The starting design is a nanobody that sits against a fungal (Ascomycota) proteasome subunit beta, its target, using all three CDR loops.

Target sequence: MRGVTILKAEDDKTRTLNPHTLMAFSGEAGDTVQFAEYIQANVQLYGMRNNSKWQLSPSAVASFVRRQLAKSLRSRNPYYVNLLIGGFDCTTGKPHLYWLDYLASSAAVPYAAHGYAQYYCLSILDKHHHPDITLEEGIKLMRMCHDELIKRLPIDFKGLTVKAVTENGVEVVQI

Starting binder sequence: EVQLVESGGGVVQPGGSLRLSCVASRIPVEIMVVAWYRQTPGNQRDWLATIYTNGDTRYADSVKGRFTVSRDNAKNTVYLQMNSLRPEDTALYYCRDKEGDYWGQGTLVTVSS

Co-folded model of the target and the binder:
Amino acid sequence: MRGVTILKAEDDKTRTLNPHTLMAFSGEAGDTVQFAEYIQANVQLYGMRNNSKWQLSPSAVASFVRRQLAKSLRSRNPYYVNLLIGGFDCTTGKPHLYWLDYLASSAAVPYAAHGYAQYYCLSILDKHHHPDITLEEGIKLMRMCHDELIKRLPIDFKGLTVKAVTENGVEVVQI
Amino acid sequence: EVQLVESGGGVVQPGGSLRLSCVASRIPVEIMVVAWYRQTPGNQRDWLATIYTNGDTRYADSVKGRFTVSRDNAKNTVYLQMNSLRPEDTALYYCRDKEGDYWGQGTLVTVSS
């Protein structure tokens, strides 16, 4: 199984940008939603203009988003928003994951985390991730990350949502 | 449960200085993005200053040059140093964890003769 999995505690912390591209966000609550909705609207407008014949590749979406973060950083009141962009490039048949932060830094990565998760989950991902990881293995990793977060943080998680991005699009994965 | 507890408020004369403390429990302050706000009766909370995980700081124009935010990781505490205080700085001061959206209970600062 080739795809990207994204772990989120609440559904409103992701936006589907096009059928094969998912954005997850963290940071300041008002900033994150405003930014995410702005990005979603622009990507959807592109699709409408192209009569749905062409969707932006995951890399093109990531580049657009990075440019918007750079613009924000130069503004008077920069957004505090950190992002993951998971996508399946239908032209190449390959999944992609991009890490972006509020400083407009970006990287293509095999795994990543933002928020409190980055301080507790990256060691789990470092130990267990490999290039040929299956969807089932990825889901197990997300469960391990969730269990570590519950153990280490005094935060009431309302539930676990896992989403996968594959050649079939964005899907909620039951765990 | 994460708790943020402010302290250091009190009465001070115009031109004086005060240092507020925000002590965090259970989460290290070096992995938090912490902001200070203040509120006067009948008004919304005004943002004052933020310290980010990388140590960068940002300030509202109204306090730039007079207030300084810092942190002490060993004490798990974020500070707001307030200098050249004015009567209009009288307010209830709060710290907030921006990522987790946790607030303290506030500490009162009164600037008066």
């Amino acid at each position: 199984m080739r795809g990207v999995t994204i772990l989120k505690a609440e559904d409103d912390k992701t936006r589907t940008l096009n059928p094969h591209t998912l954005m997850a966000f963290s940071g300041e609550a008002g900033d994150t939603v405003q930014f995410a909705e702005y990005i979603q609207a622009n990507v959807q407008l592109y699709g409408m203009r192209n009569n749905s014949k062409w969707q932006l590749s995951p890399s093109a979406v990531a580049s657009f988003v990075r440019r918007q973060l750079a613009k924000s950083l130069r503004s008077r009141n920069p957004y505090y928003v950190n992002l993951l962009i998971g996508g399946f490039d239908c032209t190449t048949g390959k999944p992609h994951l991009y890490w972006l932060d509020y400083l407009a830094s970006s990287a293509a990565v095999p795994y990543a985390a933002h928020g409190y998760a980055q301080y507790y989950c990256l060691s789990i991902l470092d130990k267990h991730h490999h290039p040929d990881i299956t969807l089932e293995e990825g889901i197990k990793l997300m469960r391990m990350c969730h269990d570590e977060l519950i153990k280490r943080l005094p935060i009431d998680f309302k539930g676990l949502t896992v989403k996968a991005v594959t050649e079939n699009g964005v899907e909620v994965v039951q765990i | 449960e994460v708790q943020l507890v402010e302290s250091g408020g009190g009465v001070v004369q115009p031109g004086g200085s005060l240092r507020l403390s925000c002590v965090a429990s259970r989460i290290p302050v070096e992995i938090m993005v912490v902001a200070w706000y203040r509120q006067t009766p009948g008004n919304q909370r005004d943002w004052l200053a933020t310290i980010y995980t990388n140590g960068d700081t940002r300030y509202a124009d109204s306090v730039k040059g007079r207030f300084t935010v810092s942190r002490d990781n060993a004490k798990n505490t974020v500070y707001l140093q307030m200098n050249s205080l004015r009567p209009e700085d009288t307010a209830l001061y709060y710290c907030r964890d921006k990522e987790g959206d946790y607030w303290g209970q506030g500490t009162l600062v009164t600037v008066s003769s």

Numbering is sequential along each chain rather than by antibody convention. CDR1 lies against target Y80, Y116, Y119, Y120 and P154, and CDR2 against target P78, Y80 and Y102. CDR3 makes polar contacts around target E28, Y80 and Y116, while binder framework residue D61 forms a salt bridge with target R76. Nothing here is measured; every structure and outcome is a model's prediction.

Each design mutates the reference, the best binder so far.

## Design 1

Binder V33 rests on target Y80; binder E99 hydrogen-bonds to target Y80 and the G27 backbone. Does V33→I + E99→N hurt or help binding?

It hurts predicted binding greatly. No reliable pose emerges. Crowding or lost hydrogen bonds could be responsible.

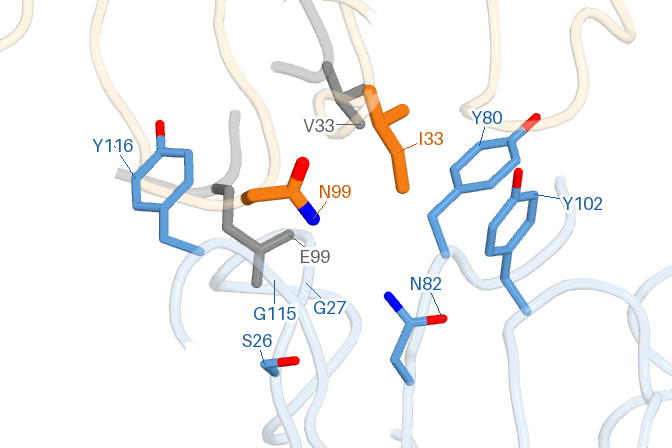
V33→I + E99→N near target G27, Y80 and Y116, with old side chains gray, new ones orange and target residues blue. The close-ups each come from a single predicted structure, whose polar contacts are dashed; the text follows the consensus of the predictions, so the two can differ.

## Design 2

Binder Y52 packs against target Y80 and Y102, and binder G100 grazes target Y116. Does Y52→F + G100→L improve recognition?

Yes, predicted recognition improves, making this the reference. Phenylalanine keeps the aromatic contacts, leucine reaches target Y116 and I155, and binder M32 settles against target Y116. A more hydrophobic interface may help, though the mutations' effects are not separated here.

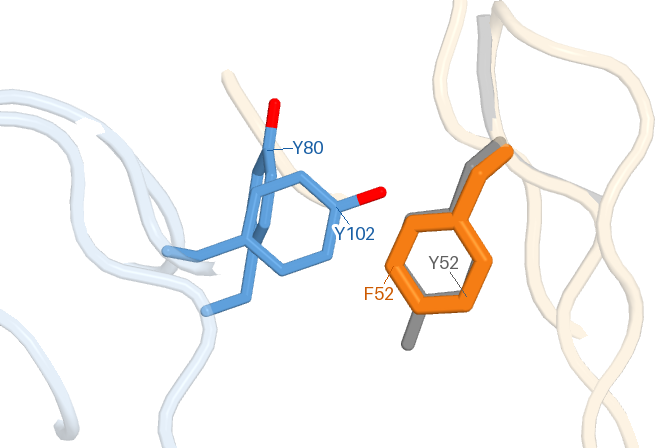
Y52→F beside target Y80 and Y102.

## Design 3

Binder T53 brushes target Y119, and binder R96 packs and forms a salt bridge with target E28. If we make T53→V + R96→K, do we lose affinity?

No, we gain predicted affinity, and both mutations join the reference. Lysine keeps the bridge and valine still only brushes target Y119, so the contacts leave the gain largely unexplained.

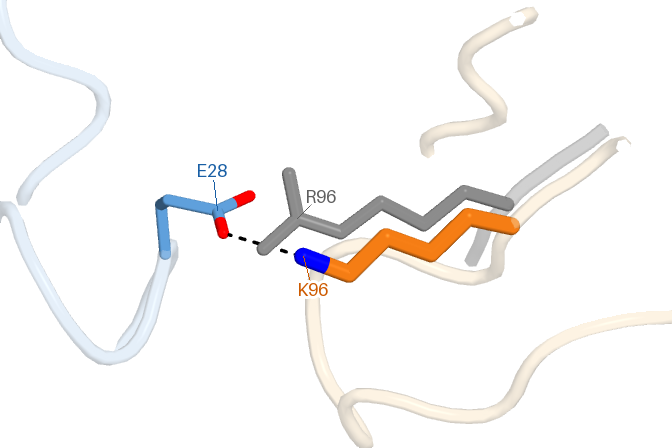
R96→K beside target E28.

## Design 4

Binder F52 lies against target Y80 and Y102, and binder L100 against target Y116 and I155. Put plainly, does F52→G + L100→V help or harm?

It severely harms modelled binding. Glycine holds no stable contact, valine only skims target Y116, and binder V2 leaves target P154. Lost hydrophobic packing is the likely cause.

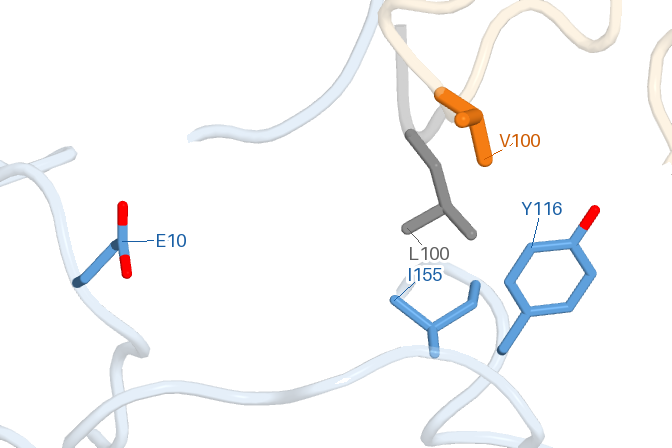
L100→V near target Y116 and I155.

## Design 5

Binder K96 and K98 both form salt bridges with target E28. Could you say whether K96→I + K98→L is favorable?

It is predicted to be about neutral, so the reference stands. Isoleucine makes no lasting contact, while leucine packs against target E28 and Y80. New packing may offset the lost charge pairing.

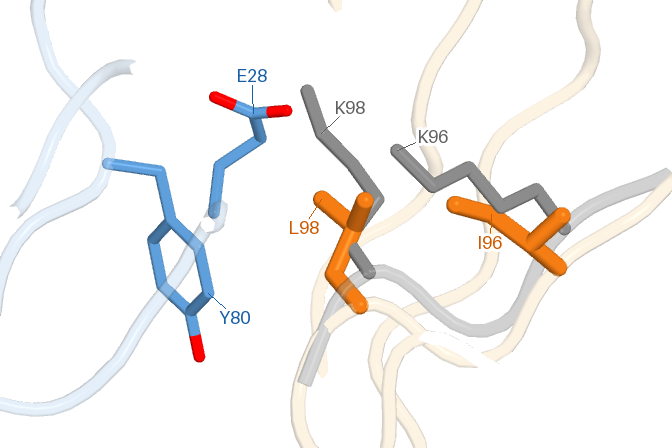
K96→I + K98→L near target E28 and Y80.

## Design 6

Binder M32 contacts target Y116, and binder V33 contacts target Y80. After M32→S + V33→F, does the nanobody bind more or less avidly?

Far less avidly, the prediction suggests. The binder cannot be placed with confidence. Serine may give up packing, or phenylalanine may be too bulky.

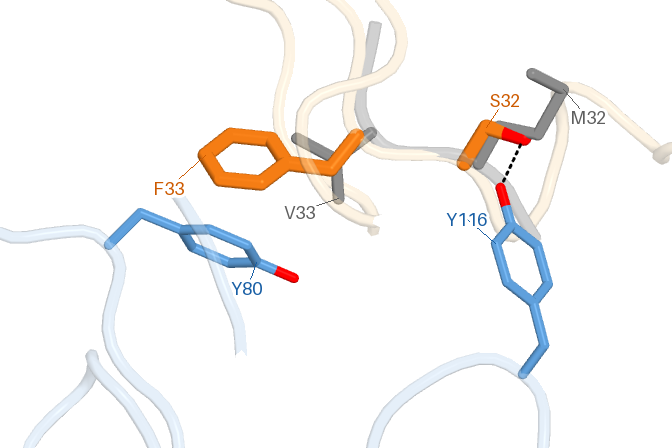
M32→S + V33→F near target Y80 and Y116.

## Design 7

Binder D97 hydrogen-bonds to target Y116, and the binder's own Y102 grazes target I155. Does D97→I + Y102→E hurt or help?

It hurts predicted binding badly, leaving no dependable pose. The lost hydrogen bond is a plausible cause, but the new glutamate could contribute.

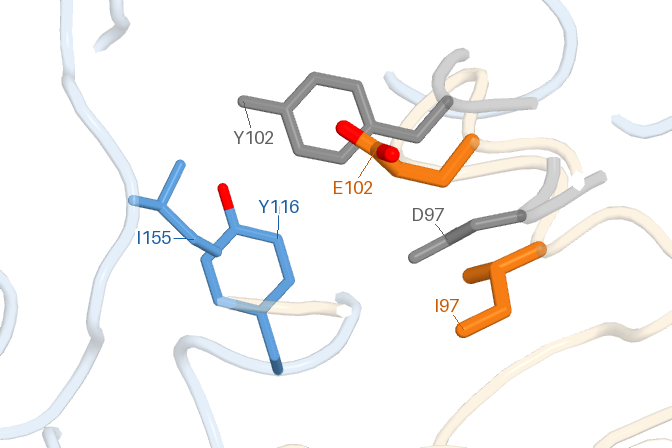
Binder D97→I + Y102→E near target Y116 and I155.

## Design 8

Binder I27 nestles against target Y116 and P154. Does I27→Y improve recognition?

No, modelled recognition worsens sharply. Tyrosine keeps those partners, but binder V2 loses target P154 and binder M32 loses target Y116. The larger ring probably displaces its neighbors.

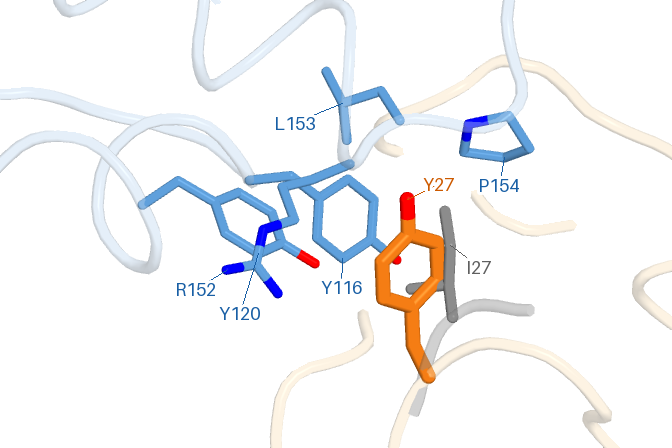
I27→Y among target Y116, Y120, L153 and P154.

## Design 9

Binder E99 now hydrogen-bonds to target S26 and Y80 and lies against target G115 and Y116. If we make E99→L, do we lose affinity?

Yes, predicted affinity falls steeply. Leucine retains only target Y116, the binder shifts, and its F52 loses target Y102. Despite new contacts elsewhere, the glutamate's hydrogen bonds seem necessary to anchor the loop.

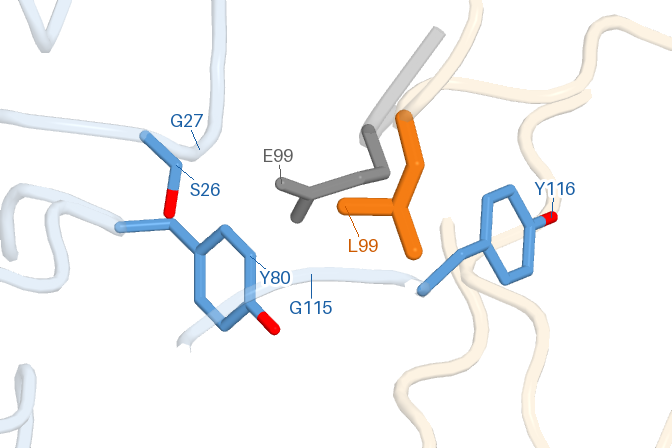
E99→L near target S26, Y80, G115 and Y116.

## Design 10

Binder V53 only just reaches target Y119. Does V53→I help or harm binding?

It harms computed binding, although isoleucine now packs against target Y119. The contacts do not explain this loss.

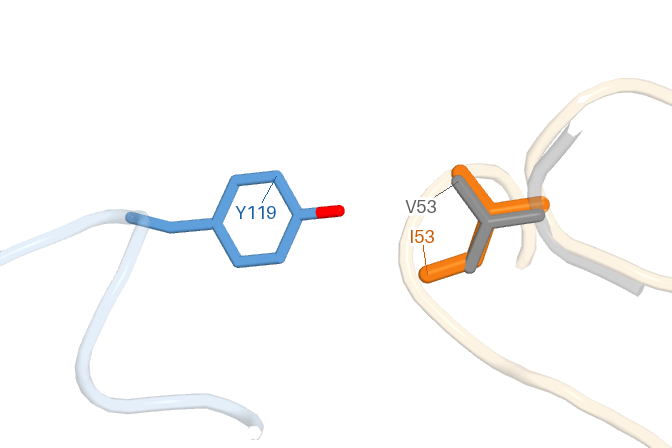
V53→I beside target Y119.

## Design 11

Binder R58 leans on target P78. Would you call R58→K favorable?

No, it is predicted to be unfavorable. Lysine scarcely touches that proline. Since charge is preserved, arginine's reach and flat guanidinium group probably matter.

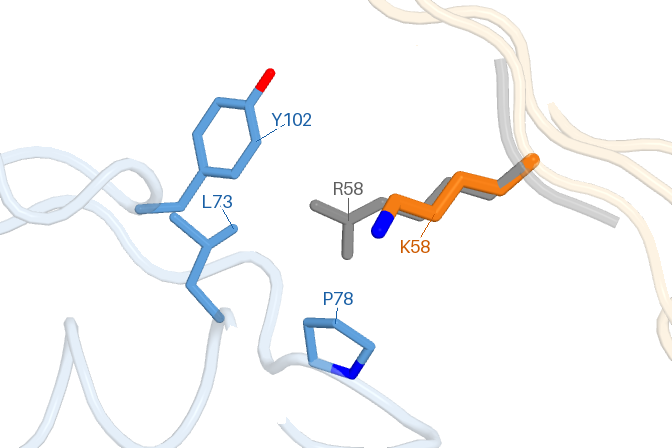
R58→K near target L73, P78 and Y102.

## Design 12

Binder K98 packs against target E28 and pairs with its charge. After K98→L alone, is binding more or less avid?

More avid, by prediction, and this becomes the reference. Leucine packs against target E28 and Y80, and binder D101 no longer sits near the like-charged target E28. These changes apparently outweigh the lost bridge, suggesting that K96→I cancels the benefit in design 5.

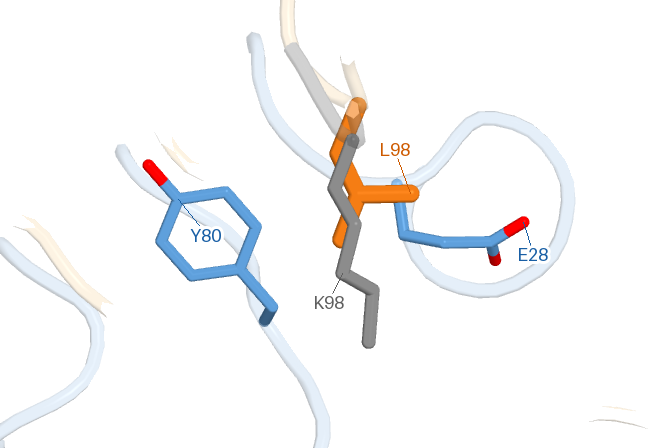
K98→L beside target E28 and Y80.

## Design 13

Binder R58 now both rests on target P78 and hydrogen-bonds to its backbone. Does R58→S hurt or help?

It hurts modelled binding. Serine makes no persistent contact and is probably too short to span the gap.

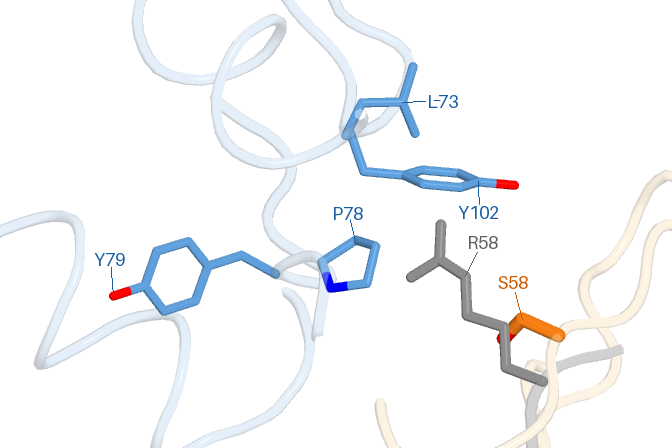
R58→S near target L73, P78 and Y79.

## Design 14

Binder I31 touches target Y116 and Y119, and binder F52 touches target Y80 and Y102. Does I31→P + F52→W improve recognition?

No, predicted recognition is far worse, with no convincing placement. Proline may distort CDR1, or tryptophan may overfill its site.

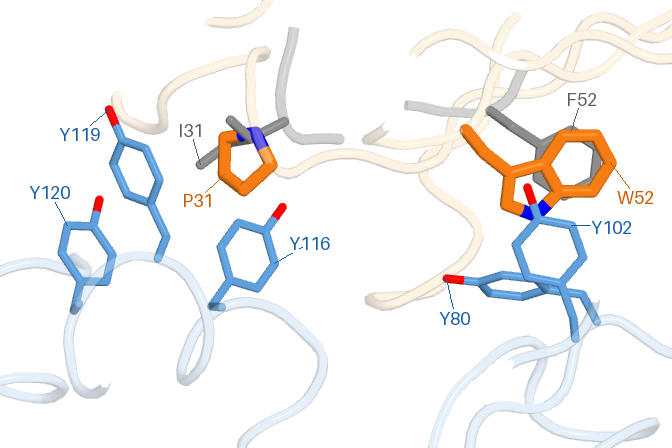
I31→P + F52→W among target Y80, Y102, Y116 and Y119.

## Design 15

Binder I27 contacts target Y116 and P154; binder E99 hydrogen-bonds to target Y80 and packs against target Y80 and Y116. If we make I27→M + E99→N, do we lose affinity?

Yes, expected affinity falls. Methionine adds target L153, but asparagine keeps only target Y116, and binder K96 loses its salt bridge. Shortening residue 99 may be responsible, though that mutation is not isolated.

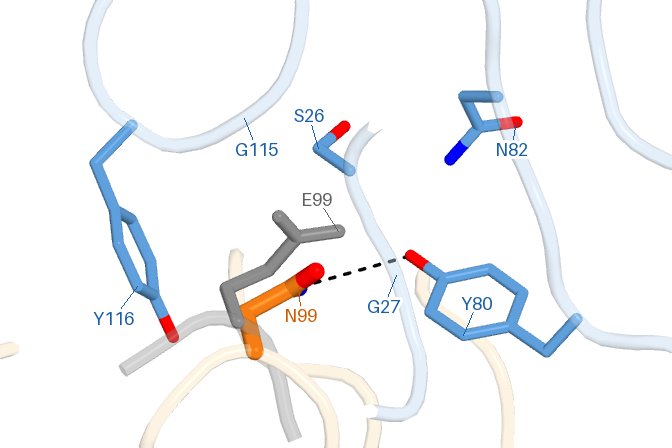
E99→N near target S26, Y80 and Y116.

## Design 16

Binder R26 lies against target P154, and binder F52 against target Y80 and Y102. Plainly, does R26→I + F52→I help or harm?

It greatly harms predicted binding. Both isoleucines keep the same partners, so the contacts offer no explanation. The missing aromatic ring or positive charge might matter.

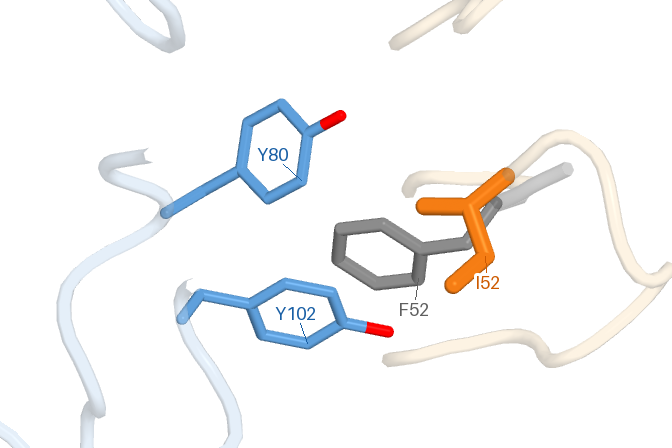
F52→I beside target Y80 and Y102.

## Design 17

Binder K96 forms a salt bridge with target E28. Could you say whether K96→P is favorable?

No, it is computed to be unfavorable. Proline has no stable target contact. As with isoleucine here, losing the bridge seems costly, and proline may also strain the backbone.

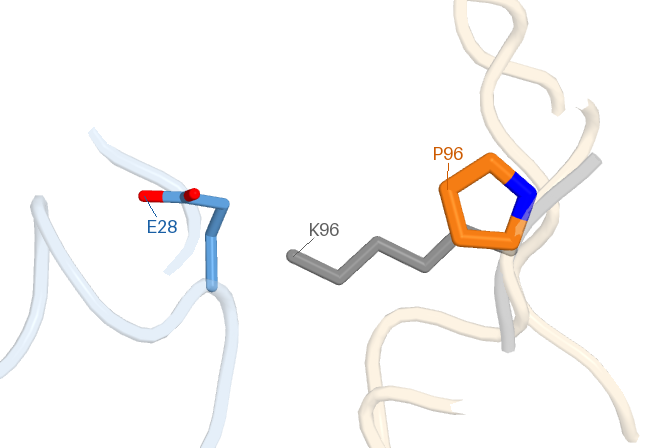
K96→P beside target E28.

## Design 18

Binder L100 packs against target Y116 and I155. After L100→G, is binding more or less avid?

Apparently neither; predicted binding looks about the same, and the reference keeps leucine. Glycine merely grazes target Y116, so leucine's packing seems dispensable. This hints that position 52 drives the results of designs 2 and 4.

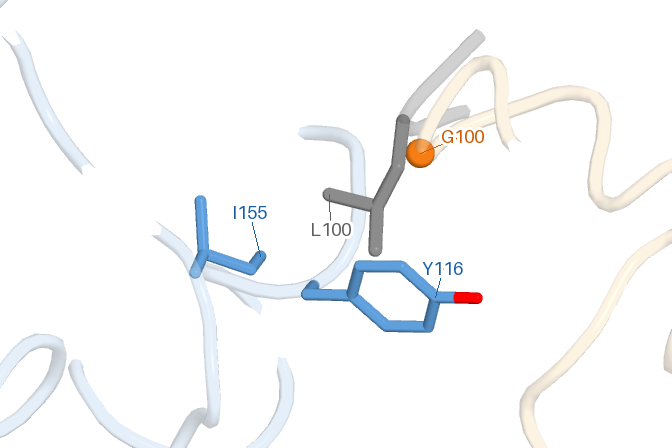
L100→G near target Y116 and I155.

## What this target wants

The best binder is design 12, carrying Y52→F + T53→V + R96→K + K98→L + G100→L. It is predicted to bind far better than the start, with a confidently modelled interface.

Final binder sequence: EVQLVESGGGVVQPGGSLRLSCVASRIPVEIMVVAWYRQTPGNQRDWLATIFVNGDTRYADSVKGRFTVSRDNAKNTVYLQMNSLRPEDTALYYCKDLELDYWGQGTLVTVSS

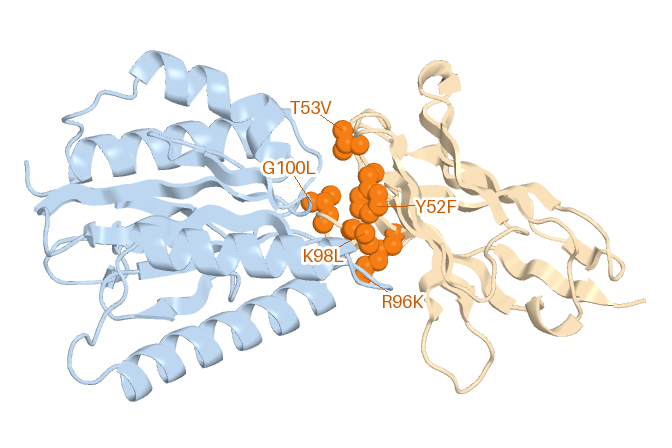
The final complex, with the target pale blue, the binder pale orange and side chains that differ from the start as orange spheres.

The predictions favor closely fitted hydrophobic side chains against the target's tyrosines. Binder I27, I31 and M32 meet target Y116, while binder V33, F52 and L98 surround target Y80. Position 52 appears to suit phenylalanine, and position 98 prefers leucine to lysine. Position 100 tolerates either leucine or glycine.

They also favor specific polar anchors: binder E99 hydrogen-bonded to target Y80, binder K96 paired with target E28, and binder R58 reaching the backbone of target P78. Binder D97's hydrogen bond to target Y116 is probably worth keeping too.

The predictions argue against shortening residue 58, removing the charge at 96 or 99, and adding bulk with tyrosine at 27 or isoleucine at 53. Changes at binder positions 26 and 31 to 33 also look risky, although that evidence comes only from paired mutations.